The target was a three-helix bundle dimerization domain-containing protein from Nakamurella sp., possibly one domain of it: MQNVDATAHEAREIDEVMARLRERFPTVGAERIRGVVEEEHRAFDGRPIRDFVPVFVERAAIERLRRPAA

The starting binder was an antibody Fv, numbered sequentially along each chain: VH: EVQLVESGGDLVKPGGSLKLSCAASGFTFSRYYMSWVRQTPDKRLEWVATISHNGSLIYYPDTVKGRFTISRDNAKNTLYLQMSSLKSEDTAMYYCTRHDSGSEYSGSEELYWGQGTSVTVSS VL: NIMMTQSPSSLAVSAGEKVTMNCKSSQSLLDSTYNINFLAWYQQKPGQSPKLLIYWASTRDSGVPDRFTGSGSGTDFTLTISSVQTEDLAVYYCHQGYEVSILTFGGGTKLEIK

Backbone model:
Amino acid sequence: MQNVDATAHEAREIDEVMARLRERFPTVGAERIRGVVEEEHRAFDGRPIRDFVPVFVERAAIERLRRPAA
Amino acid sequence: EVQLVESGGDLVKPGGSLKLSCAASGFTFSRYYMSWVRQTPDKRLEWVATISHNGSLIYYPDTVKGRFTISRDNAKNTLYLQMSSLKSEDTAMYYCTRHDSGSEYSGSEELYWGQGTSVTVSS
Amino acid sequence: NIMMTQSPSSLAVSAGEKVTMNCKSSQSLLDSTYNINFLAWYQQKPGQSPKLLIYWASTRDSGVPDRFTGSGSGTDFTLTISSVQTEDLAVYYCHQGYEVSILTFGGGTKLEIK
Repeated sequence: MQNVDATAHEAREIDEVMARLRERFPTVGAERIRGVVEEEHRAFDGRPIRDFVPVFVERAAIERLRRPAA
Repeated sequence: EVQLVESGGDLVKPGGSLKLSCAASGFTFSRYYMSWVRQTPDKRLEWVATISHNGSLIYYPDTVKGRFTISRDNAKNTLYLQMSSLKSEDTAMYYCTRHDSGSEYSGSEELYWGQGTSVTVSS
Repeated sequence: NIMMTQSPSSLAVSAGEKVTMNCKSSQSLLDSTYNINFLAWYQQKPGQSPKLLIYWASTRDSGVPDRFTGSGSGTDFTLTISSVQTEDLAVYYCHQGYEVSILTFGGGTKLEIK
């Protein structure tokens, strides 16, 4: 069951992750950043504890974005 | 409950090959990064390989690169480690681990460990 | 690569004594965005798999007794056991979680009870 207030807060935090990553990786296209962040974020679908989802998503995305696009 | 059960450990000769399996249950396997970590006889823990959710990203340390292959079958909830050109220094307990604990009970972003499977490489 | 160094490699104490062990990383494990130190401690009792004890440098995992305290920040971290019990006989490992895909452990500290 989804909590609307918690879902909106998490979505805002994920948008902030994308904004920080655009600053950190200025030569990487916004489409690739969004794709990576969304893929890592979807891995948490259905997990009951969500307070730390943005922490993990950002850290995983940073590692992936350091590698050249395939 | 979360379970990781390794199998396939054996006694093999140098130069031989062995395939380890890790059966996962109690969580949505396809949403987690997975790793193999080994513990050598002197009790040191050594990372062996990591594979991303869908298998698109794979990482190895130089000590095993070219000899070991990590893979996963998300339809079967199983992680694999194919080992070849085995050396005596590969003798260890091999643990399957899940990243991003994510478990309701732990709340941590750390590793969940299986029971291990023993590999001995000896003449 | 991040390197992790633990000290001492082993120690022996009497039950009830205080124990301190150290872990150093070759680079900072502090994430300034979230103010989190990505350092964990694992306990491995004889014949068992490693078990998470402390994460984020100082947060005890569920069910871990209060006598276990993690502290430190950046590159220097400490695990303290305030009054050692006989069941604390184990090897203790620190682990950096700063890198998601590359796992690095300290060499371990073996705790023996006299």

The site was largely helical. The heavy chain faced target Glu39, Glu40, Ala43, Arg64, Arg67 and the loop around Arg47. The light chain covered target Phe52 and Val55 and made polar contacts with Arg20, Glu58, Arg59 and Glu63. All structures and binding effects described here were computed, and none was measured.

## Round 1

Heavy-chain R31N and L57F together were predicted to strengthen binding, and the variant became the parent sequence. Arg31 had hydrogen-bonded to the backbone of target Asp45, whereas the shorter Asn31 bonded to that of Ala43. Phe57 lay against target Arg64 as leucine had, perhaps offering it a broader surface. Heavy-chain His53 also gained contact with target Glu40.

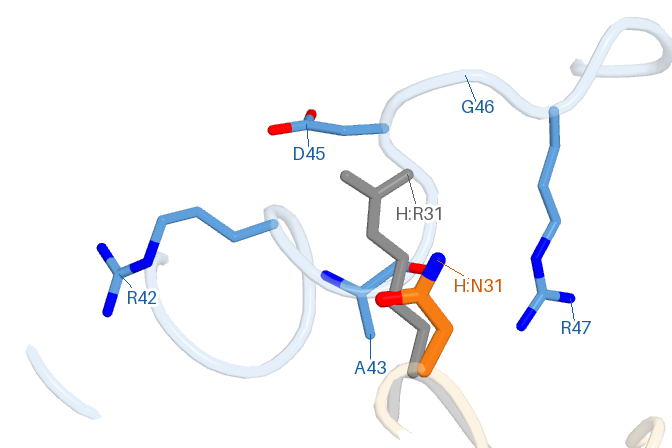
Heavy-chain R31N near target Ala43, Asp45 and Arg47, with the old side chain gray, the new one orange and target residues blue. Throughout, dashed lines are the polar contacts of just the one model drawn; the text goes by what most predictions agree on, which may be fewer bonds.

## Round 2

Heavy-chain Y32V with light-chain F38Y left predicted binding essentially unchanged, and the parent sequence stood. Val32 only grazed target Arg47, where tyrosine had packed, and Tyr38 kept target Arg59 but lost Val55. These losses appeared tolerable.

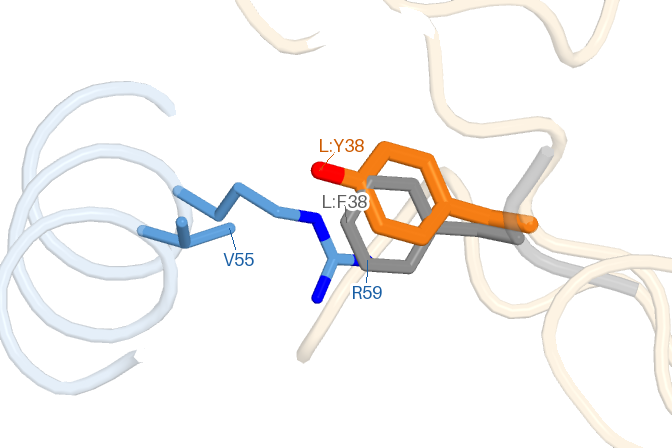
Light-chain F38Y beside target Val55 and Arg59.

## Round 3

The light-chain pair T33A and S101I underperformed in silico and was discarded. Ala33 lost threonine's contact with target Arg20. Ile101 rested on target Glu63 and Arg64, but lacked both hydrogen bonds that serine had made to Glu63. New contacts with target Arg66 and Ala70 apparently did not compensate.

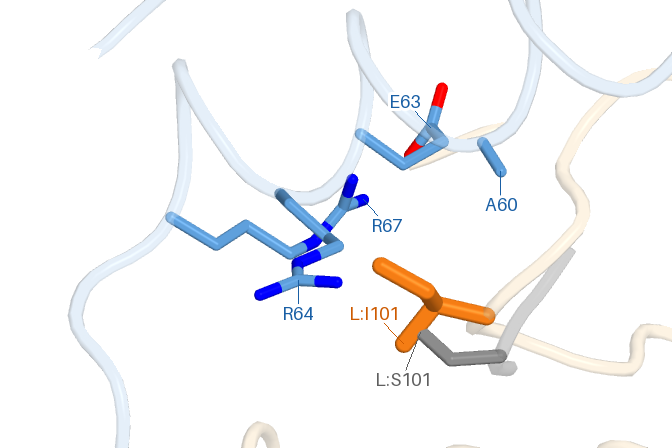
Light-chain S101I among target Ala60, Glu63, Arg64 and Arg67.

## Round 4

Heavy-chain D100G and S101K made little difference by the score and were not kept. Neither residue at position 100 engaged the target steadily. Lys101 gave up serine's contact with target Phe56, although light-chain Val100 picked up that ring, possibly offsetting the loss.

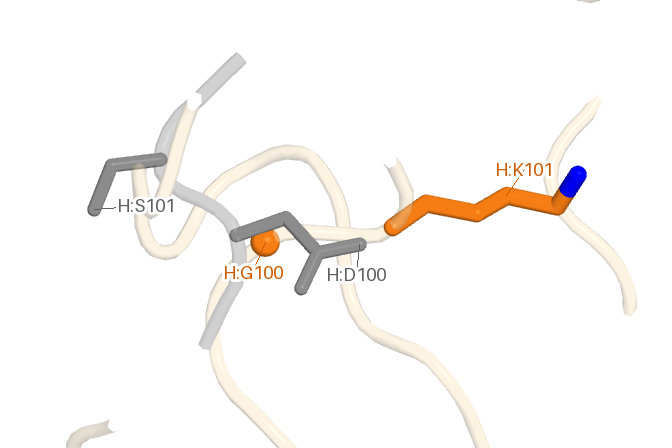
Heavy-chain S101K and D100G, with the old binder laid onto the new pose and no target residue close enough to draw.

## Round 5

Combining heavy-chain G102N with light-chain Y98F was computed to be neutral, so the parent sequence remained. Asn102 packed against target Phe52 and Phe56, where glycine had only brushed Phe56. Phe98 turned a marginal contact with target Arg59 into packing and a backbone hydrogen bond. Why these additions brought no gain was unclear.

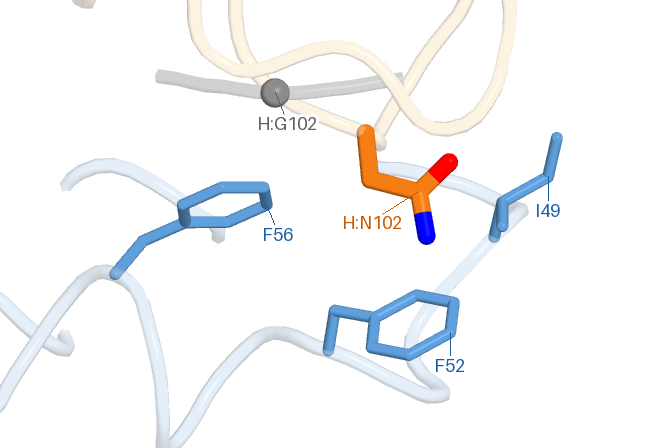
Heavy-chain G102N near target Ile49, Phe52 and Phe56, with the old binder laid onto the new pose.

## Round 6

Heavy-chain Y32N and light-chain S101K were predicted to diminish binding sharply and were dropped. The variant could not be placed reliably on the target, leaving its contacts unknown. Tyr32 had packed against target Arg47, and Ser101 had hydrogen-bonded to Glu63. Since valine had been tolerated at position 32, suspicion fell more on the long, cationic lysine near target Arg64 and Arg67.

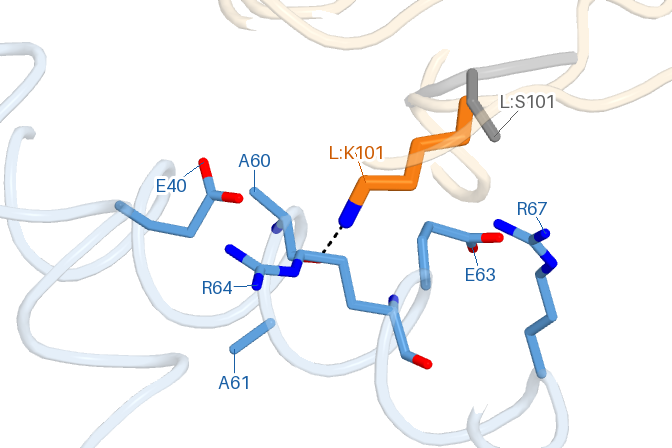
Light-chain S101K with target Glu63, Arg64 and Arg67.

## Round 7

The variant carrying heavy-chain N31Y and G102L was inferior by the score and was set aside. Tyr31 exchanged asparagine's contacts with target Ala43 for a hydrogen bond to the Asp45 backbone and packing on Arg47. Leu102 reached target Phe44, Phe52 and Val53, while heavy-chain His53 lost Glu40. The added bulk may have disturbed the fit despite its hydrophobic partners.

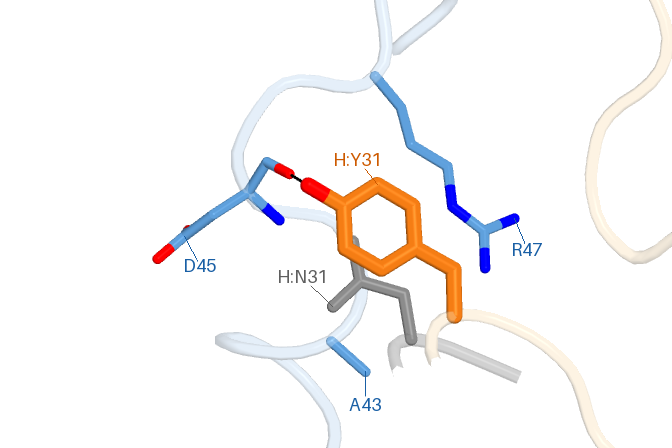
Heavy-chain N31Y near target Ala43, Asp45 and Arg47.

## Round 8

Heavy-chain Y59V with light-chain T59N outperformed the parent sequence in silico and replaced it. Val59 preserved tyrosine's packing against target Arg67, and heavy-chain Phe57 now reached that arginine too, perhaps because the smaller neighbor made room. Light-chain position 59 had no steady target contact before or after, and its contribution was not isolated.

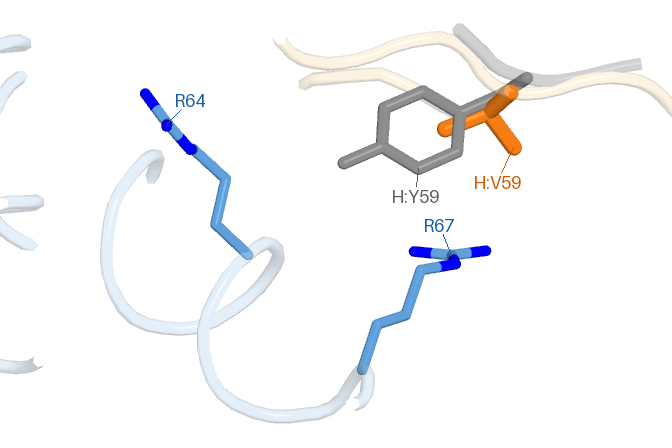
Heavy-chain Y59V beside target Arg64 and Arg67.

## Round 9

Heavy-chain V59D and light-chain D31G were computed to be strongly unfavorable, and neither was retained. Asp59 replaced valine's packing with a salt bridge to target Arg67, but also brought its negative charge close to Glu63. Gly31 abolished the salt bridge from aspartate to target Arg59. Repulsion, the lost ion pair or both could have been responsible.

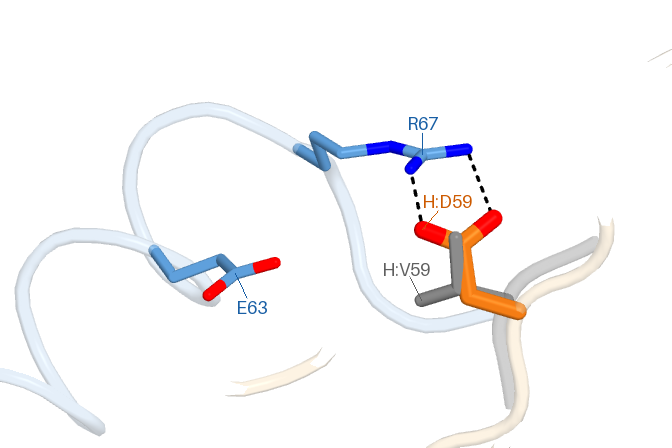
Heavy-chain V59D with target Glu63 and Arg67.

## Round 10

Heavy-chain Y33W and light-chain I102V were predicted to boost binding, giving a new parent sequence. Trp33 retained tyrosine's hydrogen bond and packing with target Glu40 and extended to Ala60 and Arg64. An indole suited this spot, plausibly because it combines a donor with a wide nonpolar face. Val102, like isoleucine, only skimmed target Glu63 and Arg67. Nearby, light-chain Glu99 gained a salt bridge to target Arg66, and light-chain Ser101 a hydrogen bond to Arg67.

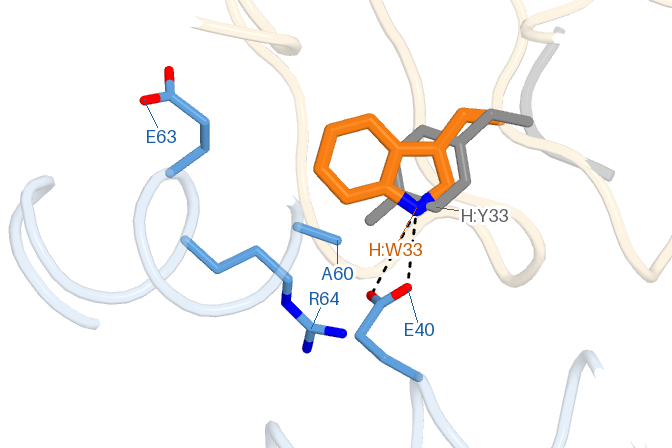
Heavy-chain Y33W among target Glu40, Ala60, Glu63 and Arg64.

## Round 11

With heavy-chain S101F and E109P and light-chain Y98L, the design was superior by the score, and all three were carried forward. Phe101 met target Phe44 and Phe56 as serine had, but with an aromatic ring. Pro109 packed against Phe56, which glutamate had scarcely reached. Nonpolar side chains probably suited this aromatic patch better. Leu98 kept tyrosine's packing and backbone hydrogen bond with target Arg59.

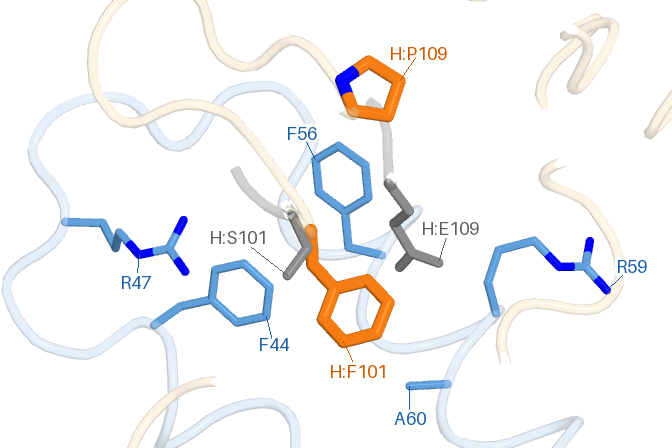
Heavy-chain S101F and E109P near target Phe44, Arg47 and Phe56.

## Round 12

Heavy-chain G102I with light-chain D31R was predicted to weaken binding severely and was rejected. No dependable bound arrangement emerged. In the parent sequence, the Gly102 backbone hydrogen-bonded to target Arg47, and Asp31 paired with Arg59. A branched side chain may have strained the loop, while the charge reversal would be expected to repel Arg59.

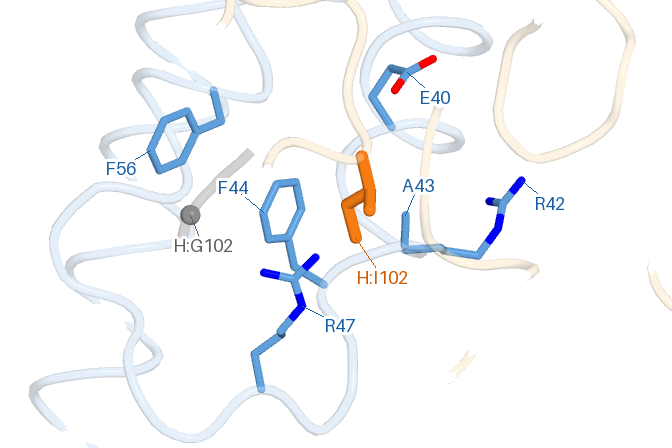
Heavy-chain G102I near target Phe44, Arg47 and Phe56, with the variant laid onto the earlier design's pose.

## Round 13

In silico, heavy-chain D100Y and E104S performed about as well as the parent sequence, which was retained. Tyr100 found no steady partner, where aspartate had touched target Phe56 only lightly. Ser104 lay against target Pro48, whereas glutamate had lain against Arg47. Neither acidic group seemed essential.

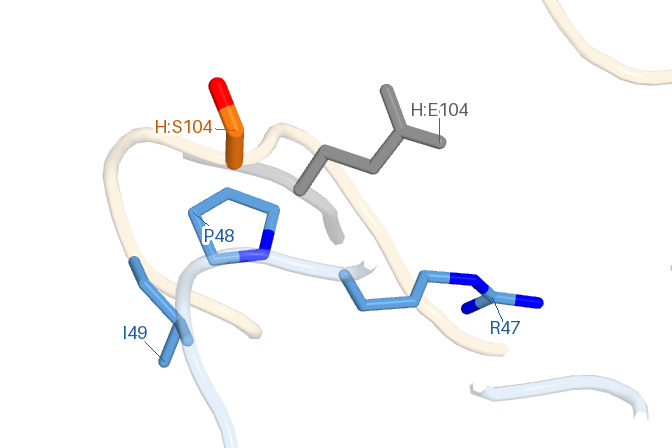
Heavy-chain E104S beside target Arg47, Pro48 and Ile49.

## Round 14

Heavy-chain G107K with light-chain D31E and Y34M was computed to be unfavorable and went no further. Unlike glycine, Lys107 packed firmly against target Ile49 and Phe52, and it formed a salt bridge with Asp51. However, Glu31 lost aspartate's bridge to target Arg59 and approached the like-charged Glu58, suggesting that length mattered as well as charge. Met34 contacted target Phe52 and Val55 but lacked tyrosine's hydrogen bonds to Arg20 and Glu58.

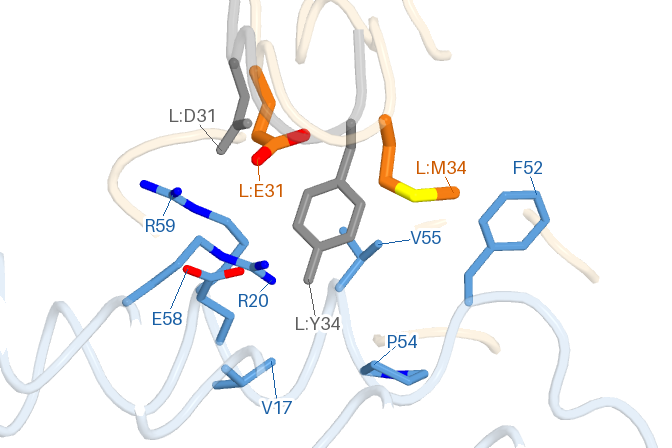
Light-chain Y34M and D31E near target Arg20, Val55, Glu58 and Arg59.

## Round 15

Heavy-chain S56W and S106L with light-chain F38D underperformed by a wide margin in silico and were abandoned. Trp56 lost serine's faint target contacts, and Leu106 remained marginal to target Ile49. Asp38 gained a salt bridge to target Arg59 but lost phenylalanine's contact with Val55. Tyrosine had lost Val55 without evident cost, so burying a charge or removing the ring seemed likelier causes, although the other substitutions could have contributed.

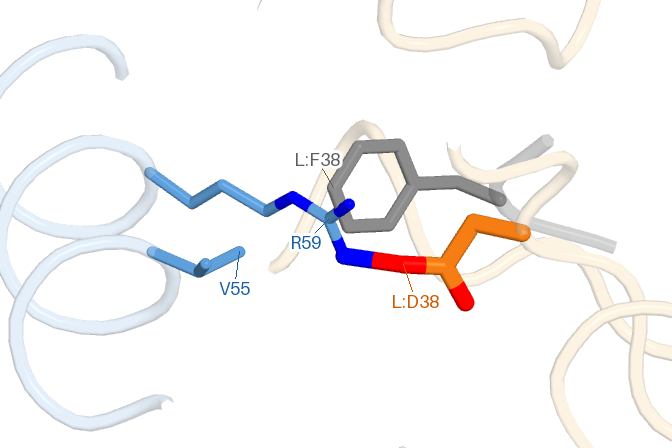
Light-chain F38D beside target Val55 and Arg59.

## Round 16

Reverting heavy-chain N31R and light-chain L98Y had no appreciable effect on predicted binding, and the parent sequence was kept. Arg31 hydrogen-bonded to the backbone of target Asp45 in place of Ala43, and Tyr98 engaged target Arg59 as leucine had. Unless the two effects canceled, the gains in rounds 1 and 11 probably owed more to the accompanying substitutions.

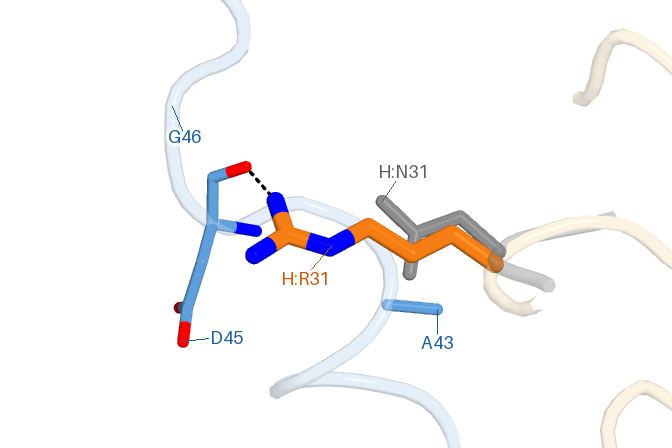
Heavy-chain N31R near target Ala43, Asp45 and Gly46.

## The resulting design

The best design overall came from round 11: VH: EVQLVESGGDLVKPGGSLKLSCAASGFTFSNYWMSWVRQTPDKRLEWVATISHNGSFIVYPDTVKGRFTISRDNAKNTLYLQMSSLKSEDTAMYYCTRHDFGSEYSGSPELYWGQGTSVTVSS VL: NIMMTQSPSSLAVSAGEKVTMNCKSSQSLLDSTYNINFLAWYQQKPGQSPKLLIYWASNRDSGVPDRFTGSGSGTDFTLTISSVQTEDLAVYYCHQGLEVSVLTFGGGTKLEIK

It carried heavy-chain R31N, Y33W, L57F, Y59V, S101F and E109P, and light-chain T59N, Y98L and I102V. It was far superior to the starting binder by the score, and its interface was modeled with confidence.

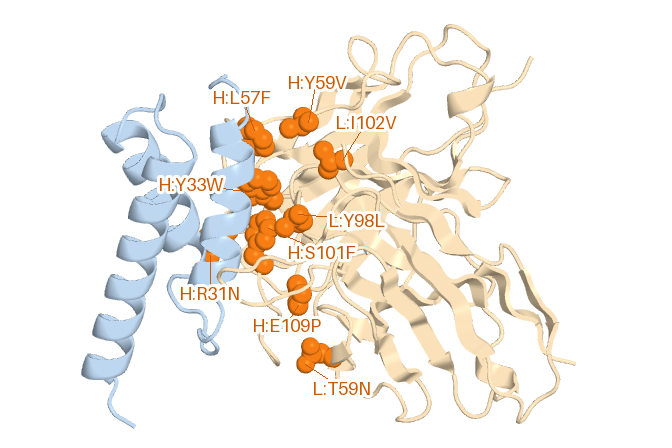
The whole final complex, with the target pale blue, the binder pale orange and side chains that differ from the start as orange spheres.

Because substitutions were always tested in combination, preferences at single positions remained inferences. On the heavy chain, the predictions favored nonpolar Phe101 and Pro109 against target Phe44 and Phe56, and a large aromatic donor, Trp33, spanning target Glu40, Ala60 and Arg64. They also favored Phe57 and a compact, uncharged Val59 against target Arg67.

On the light chain, they favored keeping the short acidic Asp31 for target Arg59, since every variant that replaced it fared worse. They likewise favored Tyr34 for hydrogen bonds to target Arg20 and Glu58, an aromatic ring at position 38 beside Arg59, and a small hydroxyl-bearing Ser101 for Glu63 and Arg67.

The predictions disfavored bulky aliphatic residues at heavy-chain position 102, acidic groups close to target Glu58 or Glu63, and new salt bridges gained at the expense of established contacts.